Client: How does a binder grip a surface where greasy methionines and leucine sit beside aspartates, histidines and an exposed loop? It has to cover the oily parts without stranding the polar ones. My target is ClpS, the Clp protease adapter protein from Gammaproteobacteria.

Its sequence is: MSRDNAISIEREKLKDAQRQKTQPPPMYKVLLNNDDYTPMDFVIEVLMQFFNMDAEKAHQIMLTVHYQGKAVCGIFTAEIAETKVMQVNQYARKHNHPLMCTMEQA

My starting minibinder, of 63 residues, is: MSELEKLQAALKEAQLIALTAKIENPGFAAEINRVIGRINEAWEIANELVREEEREREREEGQ

The predicted pose of the binder on its target:
Amino acid sequence: MSRDNAISIEREKLKDAQRQKTQPPPMYKVLLNNDDYTPMDFVIEVLMQFFNMDAEKAHQIMLTVHYQGKAVCGIFTAEIAETKVMQVNQYARKHNHPLMCTMEQA
Amino acid sequence: MSELEKLQAALKEAQLIALTAKIENPGFAAEINRVIGRINEAWEIANELVREEEREREREEGQ
């Protein structure tokens, strides 16, 4: 076996390892954070409109935001989580509320 | 600590109670929504008073 054949075999193994390096995409928690100035009924509205919660679930998550400082509202792929964060924050600012939506890797 | 901060906190708690009452009493939802509206208005006034109190305290501490 020549030296050139050994190098070629090693390059082929590296290409195969890179192609077979498949992992599920990382998932992200999307959170709402408590503040002293956003009305609680607005928090419920955001949960129902952007996270598809019914009134009972939205109320439960609003309580978690209020008493625990933040709550996970959903878990999504990075692209979807980024879209949710952008939409919620833009909606809150449009209505003059400081509500902060954030994301973190799950 | 201050009475204005206590008032702000009490009005925020009143929002919570009113929202819970609406879920438990759907036959009164329209009336409870009107109560929520008044609580929100009062809470906004209390927020402004607390912010003014904080600005006054900061000016005094900066003296």

Consultant: The structures and binding changes here all come from computation, not measurement. The binder divides the job between two helices. The first lays L16 and L19 against a largely hydrophobic patch around target M40, flanked by hydrogen bonds from binder K12, E13 and T20. The second rests W43, N47 and R51 on the target loop around Y37, while binder N40 hydrogen-bonds to target D41.

Client: If you try N to F at position 47 in the binder, what outcome do you anticipate?

Consultant: A predicted decline. N47, on the second helix, lies against target Y37. Phenylalanine might seem a natural partner for that ring, but the variant has no reliable docking position, so contacts cannot explain the loss. The starting design stays.

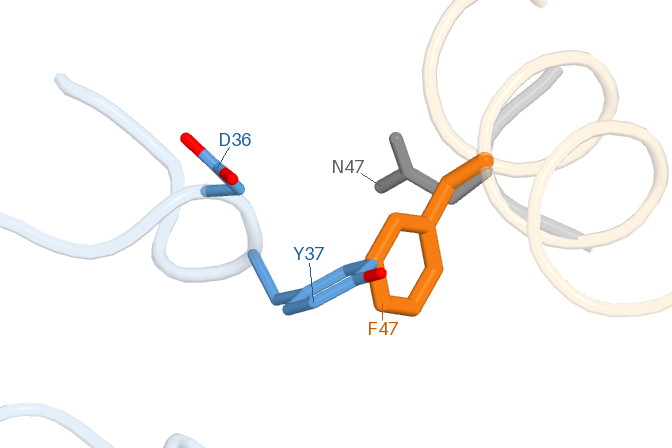
N to F at position 47, laid onto the earlier pose, with the old side chain gray, the new one orange and target D36 and Y37 blue. Only one of the repeated predictions is pictured each time, with dashes for its possible hydrogen bonds; a bond that most other predictions lack is treated as absent in the text.

Client: I'm worried L to V at position 16 might wreck binding. Should I be?

Consultant: No, it is predicted to enhance it greatly. On the first helix, leucine touches target M40, M62, L63 and Y67, and valine trades L63 for H66. Binder E13 now leans on target Y67, and binder Q15 gains a hydrogen bond to the backbone of target M40, though binder K12 and W43 lose contact with target H66 and D36, respectively. The shorter side chain may let the helix seat better. This becomes the best design so far.

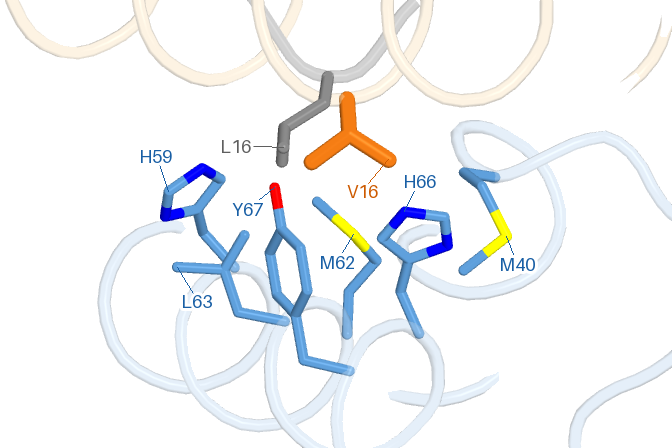
L to V at position 16, among target M40, M62, L63, H66 and Y67.

Client: With Q to F at position 15 and W to Y at position 43, does the binder become less sticky?

Consultant: Yes, far less sticky in the prediction. Binder Q15 bonds to the backbone of target M40, and binder W43 covers target Y37, T38 and P39. The variant cannot be placed with confidence. Phenylalanine cannot make glutamine's hydrogen bond, but this round does not separate the substitutions. Neither is kept.

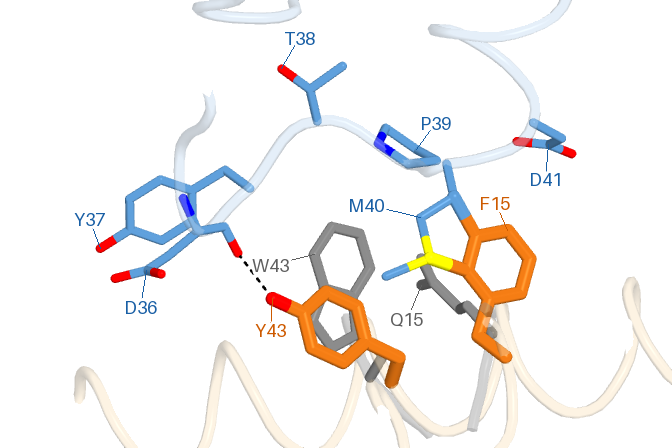
Q to F at position 15 and W to Y at position 43, beside target D36 through D41.

Client: What do K to M at position 12 and E to K at position 13 do to affinity?

Consultant: They lower predicted affinity sharply. Binder K12 hydrogen-bonds to the target backbone at D35 and T38, and binder E13 to target H66 and Y67. No dependable complex emerges for the variant. Removing lysine's amino group and reversing its neighbor's charge plausibly disrupts those bonds, so both are dropped.

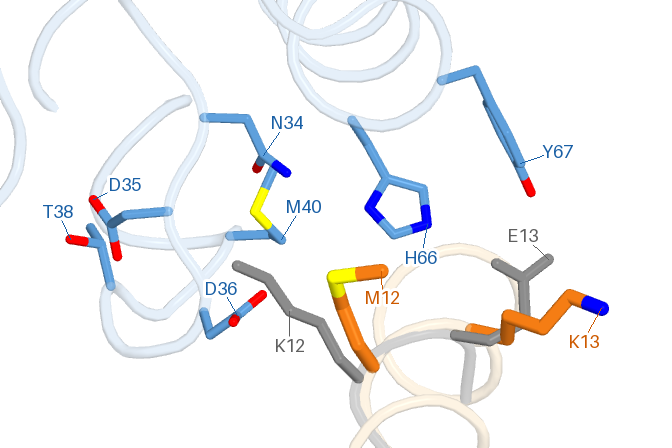
K to M at position 12 and E to K at position 13, laid onto the earlier pose near target D35, T38, H66 and Y67.

Client: Suppose someone swaps Q to V at position 8. Is that an upgrade?

Consultant: No, a large computed downgrade. Q8, on the first helix, only grazes target D36 and Y37. Valine still grazes D36, and binder K12 picks up contact with target H66. These small differences do not explain the loss. Q8 stays.

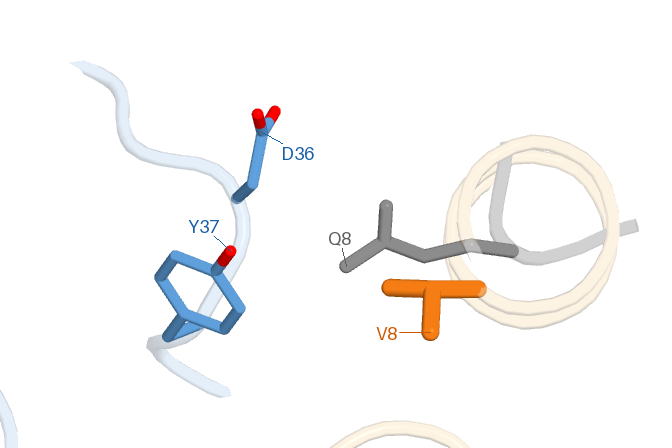
Q to V at position 8, near target D36 and Y37.

Client: Does Q to S at position 15 cost us anything in binding?

Consultant: Yes, much of the predicted binding is lost. Glutamine reaches the backbone of target M40, whereas serine holds no lasting contact, and the binder shifts on the target. Serine is polar too, but is probably too short to bridge the gap. We keep Q15.

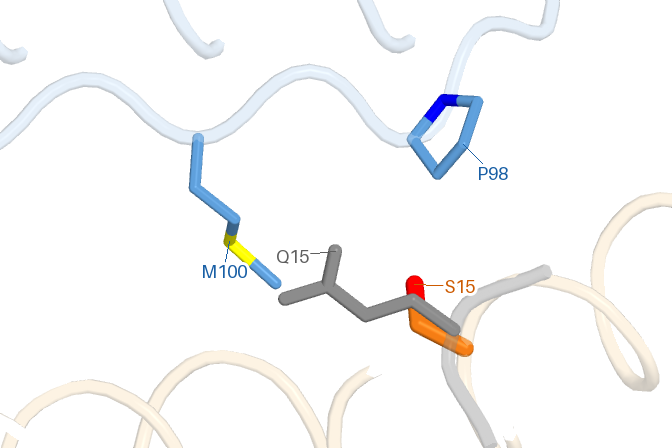
Q to S at position 15, with the old binder laid onto the new pose near target P98 and M100.

Client: What do you anticipate from V to T at position 16 together with L to W at position 19?

Consultant: A steep decline in modelled binding. Binder V16 and L19 share target M40 and M62, and L19 also meets target D41 and I44. The variant's placement is uncertain. Threonine brings a hydroxyl to an oily patch and tryptophan adds considerable bulk, so either could be responsible. Neither carries forward.

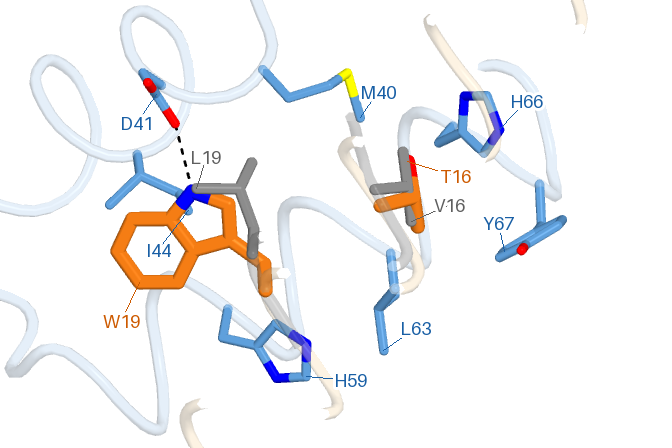
V to T at position 16 and L to W at position 19, near target M40, D41, I44, H66 and Y67.

Client: Should I worry about I to V at position 36 combined with W to F at position 43?

Consultant: No, binding is expected to improve greatly. Both sit on the second helix. Position 36 only brushes target D41 before and after, and phenylalanine keeps tryptophan's contacts with target Y37, T38 and P39. The gains lie elsewhere: binder Q8 settles against target D36, binder Q15 against target P39, and binder N47 hydrogen-bonds to the backbone of target Y37. A smaller ring may let the loop come closer, but neither substitution can take the credit alone. Both join V16 in the best design so far.

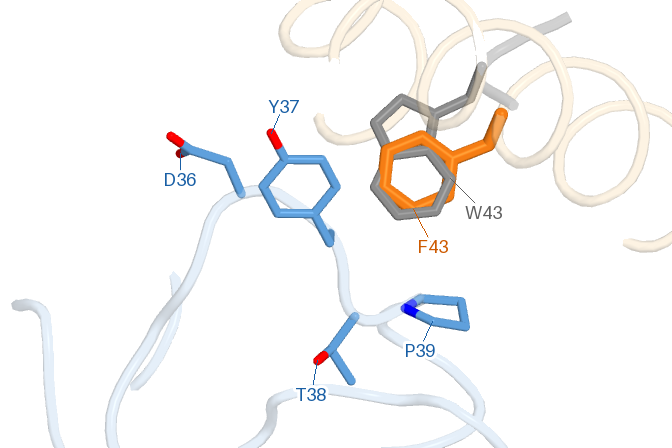
W to F at position 43, against target D36, Y37, T38 and P39.

Client: With E to M at position 13 and L to F at position 19, is the binder less sticky?

Consultant: Yes, it is predicted to be less sticky. Methionine touches target H66 and Y67 but gives up glutamate's hydrogen bonds to them. Phenylalanine keeps target I44 and M62 and adds H59, while leaving M40 and D41. Binder Q15 gains contact with target M40, and binder V16 loses target Y67. The new packing apparently does not repay the losses, and the pair is set aside.

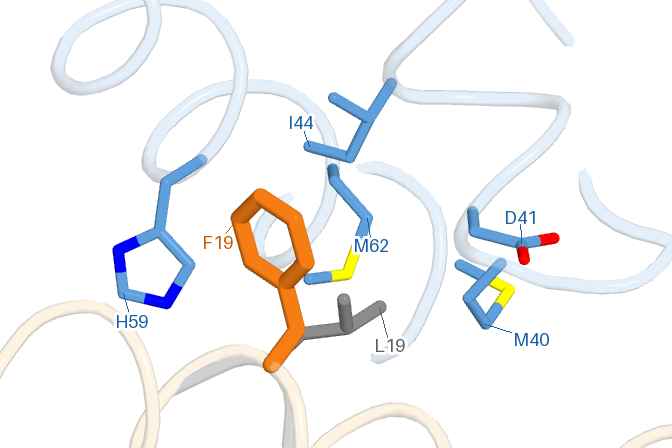
L to F at position 19, among target M40, D41, I44, H59 and M62.

Client: What does N to W at position 47 do to affinity?

Consultant: It lowers computed affinity a great deal. Tryptophan still lies against target Y37, but asparagine's bond to that residue's backbone is gone. Binder Q8 also loses its packing against target D36, and target T38 loses its bond to binder K12 and its contact with binder F43. Together with the earlier phenylalanine, this suggests that a bulky ring here fits the loop poorly. N47 stays.

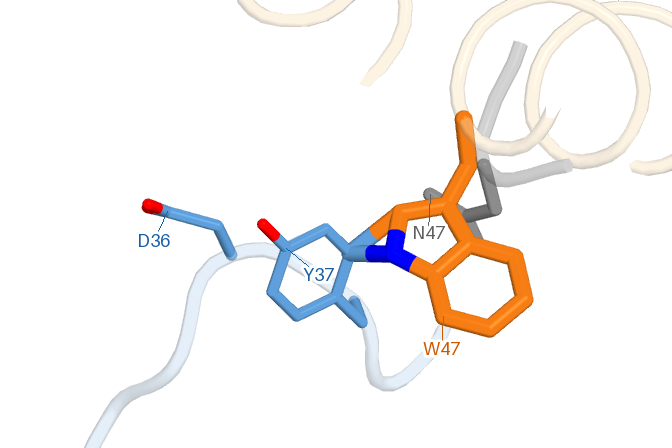
N to W at position 47, beside target D36 and Y37.

Client: Would Q to G at position 15 be an upgrade?

Consultant: No, a major predicted downgrade, with no trustworthy bound arrangement. Glycine has no side chain to rest on target P39 or bond to the M40 backbone, and it tends to loosen helices. As with serine, losing glutamine's reach is a likely cause. Q15 is retained.

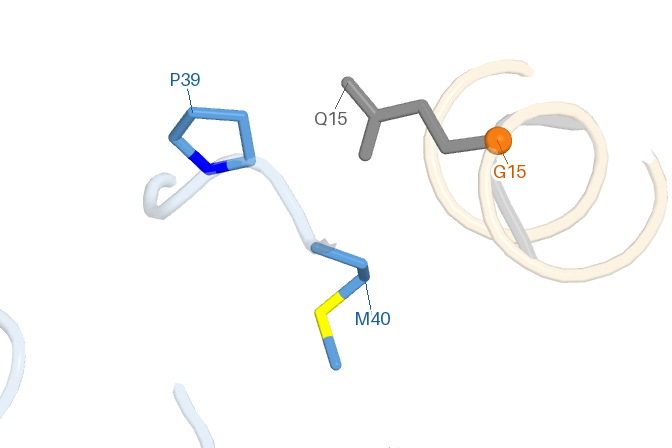
Q to G at position 15, laid onto the earlier pose by target P39 and M40.

Client: Does L to K at position 19 cost us anything?

Consultant: Yes, binding is lost in the model. Lysine forms a salt bridge with target D41, but abandons leucine's contacts with target M40, I44 and M62. A charge pair competing with water is probably worth less here than covering that hydrophobic surface. Leucine stays.

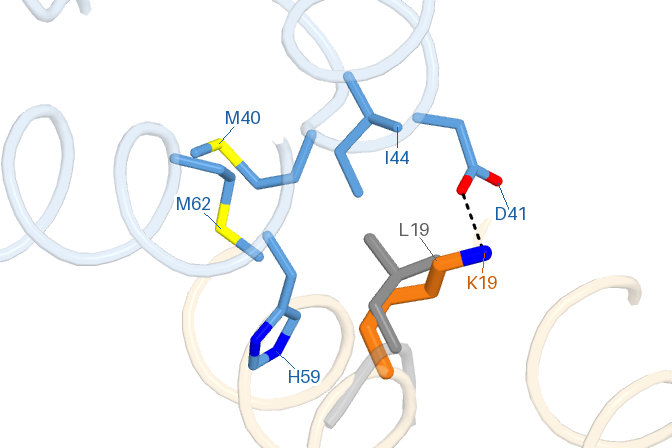
L to K at position 19, near target M40, D41, I44 and M62.

Client: If you try F to L at position 43, what do you expect?

Consultant: A large decline in predicted binding. Phenylalanine spans target Y37, T38 and P39, while the leucine variant finds no convincing placement. Flat rings often sit well against proline and tyrosine, and branched leucine may not reproduce that fit. We keep F43.

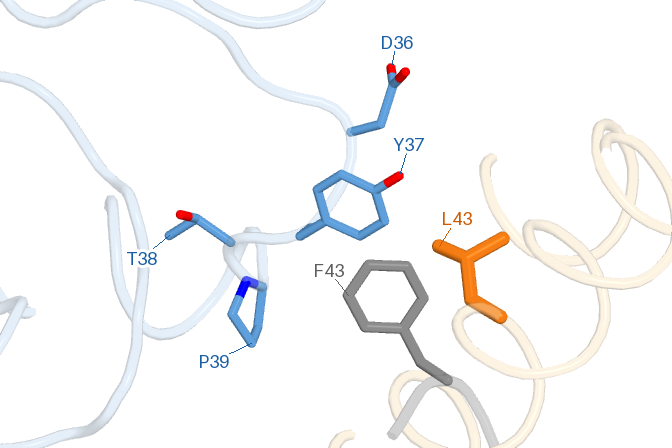
F to L at position 43, beside target Y37, T38 and P39.

Client: I'm worried N to D at position 40 might hurt binding. Should I be?

Consultant: Yes, binding is predicted to worsen severely. Binder N40 hydrogen-bonds to target D41. Aspartate has nearly the same shape, but lacks the amide donor and would put one negative charge beside another. That remains an inference, since the variant's contacts are unresolved. N40 stays.

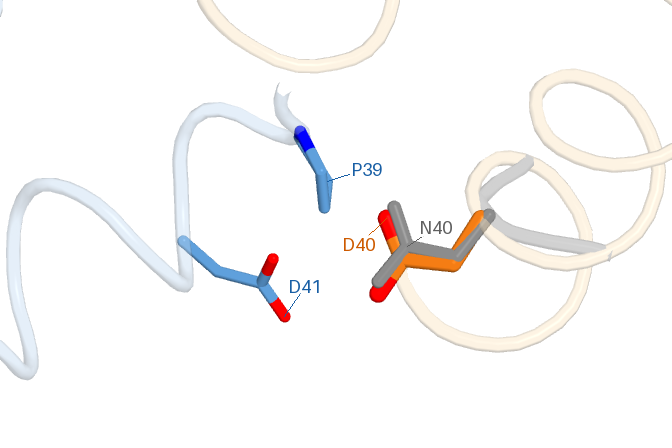
N to D at position 40, laid onto the earlier pose near target P39 and D41.

Client: With K to A at position 12 and E to S at position 13, does the binder lose stickiness?

Consultant: Yes, a great deal, by prediction. In the best design so far, K12 bonds to target N34 and the backbone of D35 and T38, while binder E13 bonds to target H66 and Y67. The variant has no settled position, and its short side chains probably cannot reach those partners. Neither substitution is kept.

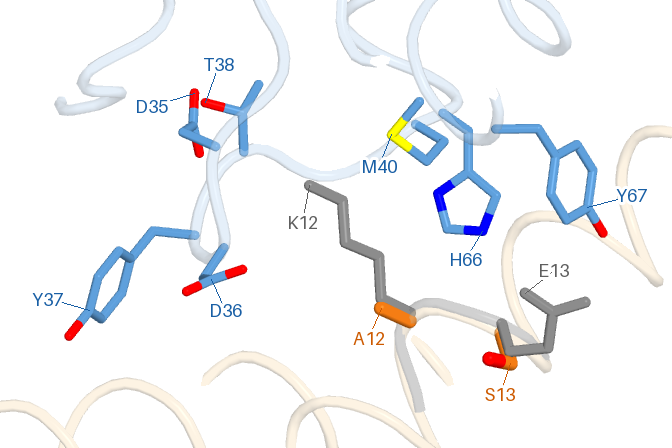
K to A at position 12 and E to S at position 13, laid onto the earlier pose near target D35, T38, H66 and Y67.

Client: What do N to M at position 40 and R to Y at position 51 do to affinity?

Consultant: They greatly lower the expected affinity. Methionine cannot replace asparagine's bond to target D41, and tyrosine replaces a flexible arginine lying along target Y37. Without a credible model of the complex, or either substitution alone, the blame cannot be divided. Both are discarded.

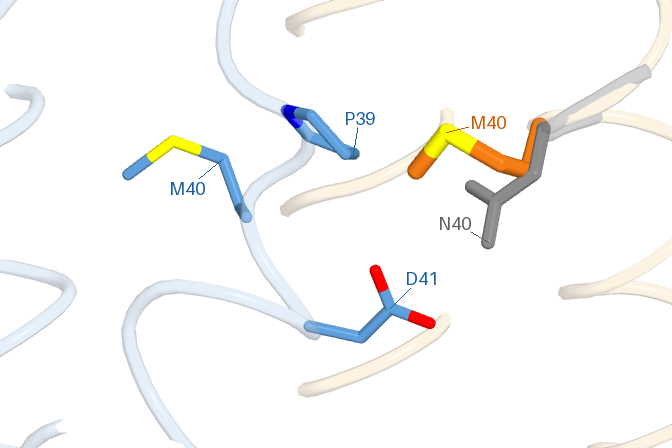
N to M at position 40, laid onto the earlier pose by target P39, M40 and D41.

Client: Suppose someone swaps E to L at position 13. Is that an upgrade?

Consultant: No, a large modelled downgrade. Glutamate bonds to target H66 and Y67 and rests against the latter. The leucine variant cannot be docked reliably, plausibly because its side chain offers those polar groups no partner. E13 stays.

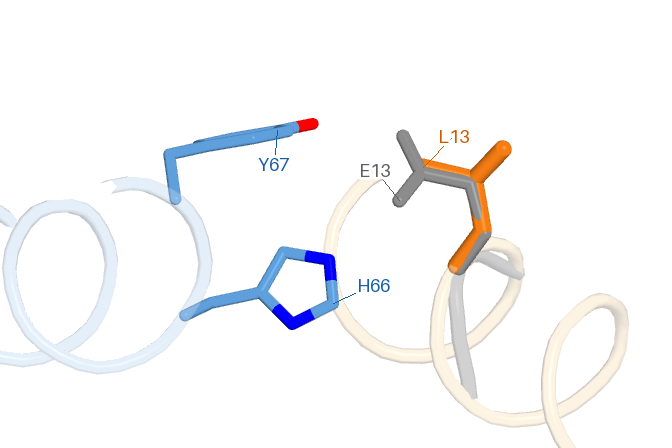
E to L at position 13, laid onto the earlier pose beside target H66 and Y67.

Client: Which design comes out best overall?

Consultant: The one carrying L to V at position 16, I to V at position 36 and W to F at position 43. It is predicted to bind far better than the start, with a confidently modelled interface.

Its sequence is: MSELEKLQAALKEAQVIALTAKIENPGFAAEINRVVGRINEAFEIANELVREEEREREREEGQ

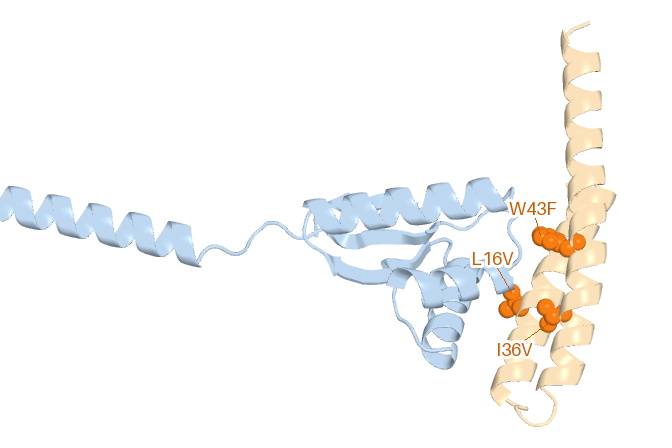
The whole final complex, with the target pale blue, the binder pale orange and side chains that differ from the start as orange spheres.

Client: So what does this target want from a binder?

Consultant: The predictions favor modestly sized hydrophobic side chains surrounded by well-placed hydrogen bonds. Over target M40 and M62, that means binder V16 and L19. Against the target loop from Y37 to P39, it means an aromatic ring at binder position 43, with phenylalanine doing best in the company of V36.

Around these, they favor polar side chains with enough reach: binder K12, Q15 and N47 for the target's backbone, binder E13 for target H66 and Y67, and binder N40 for target D41. Binder Q8 is worth keeping too, and it bonds to the backbone of target D36 in the final model.

They argue against shortening those polar side chains or making them greasy, and against a large ring at binder position 47, an acid at 40, or a salt bridge at 19 bought at the expense of hydrophobic contact.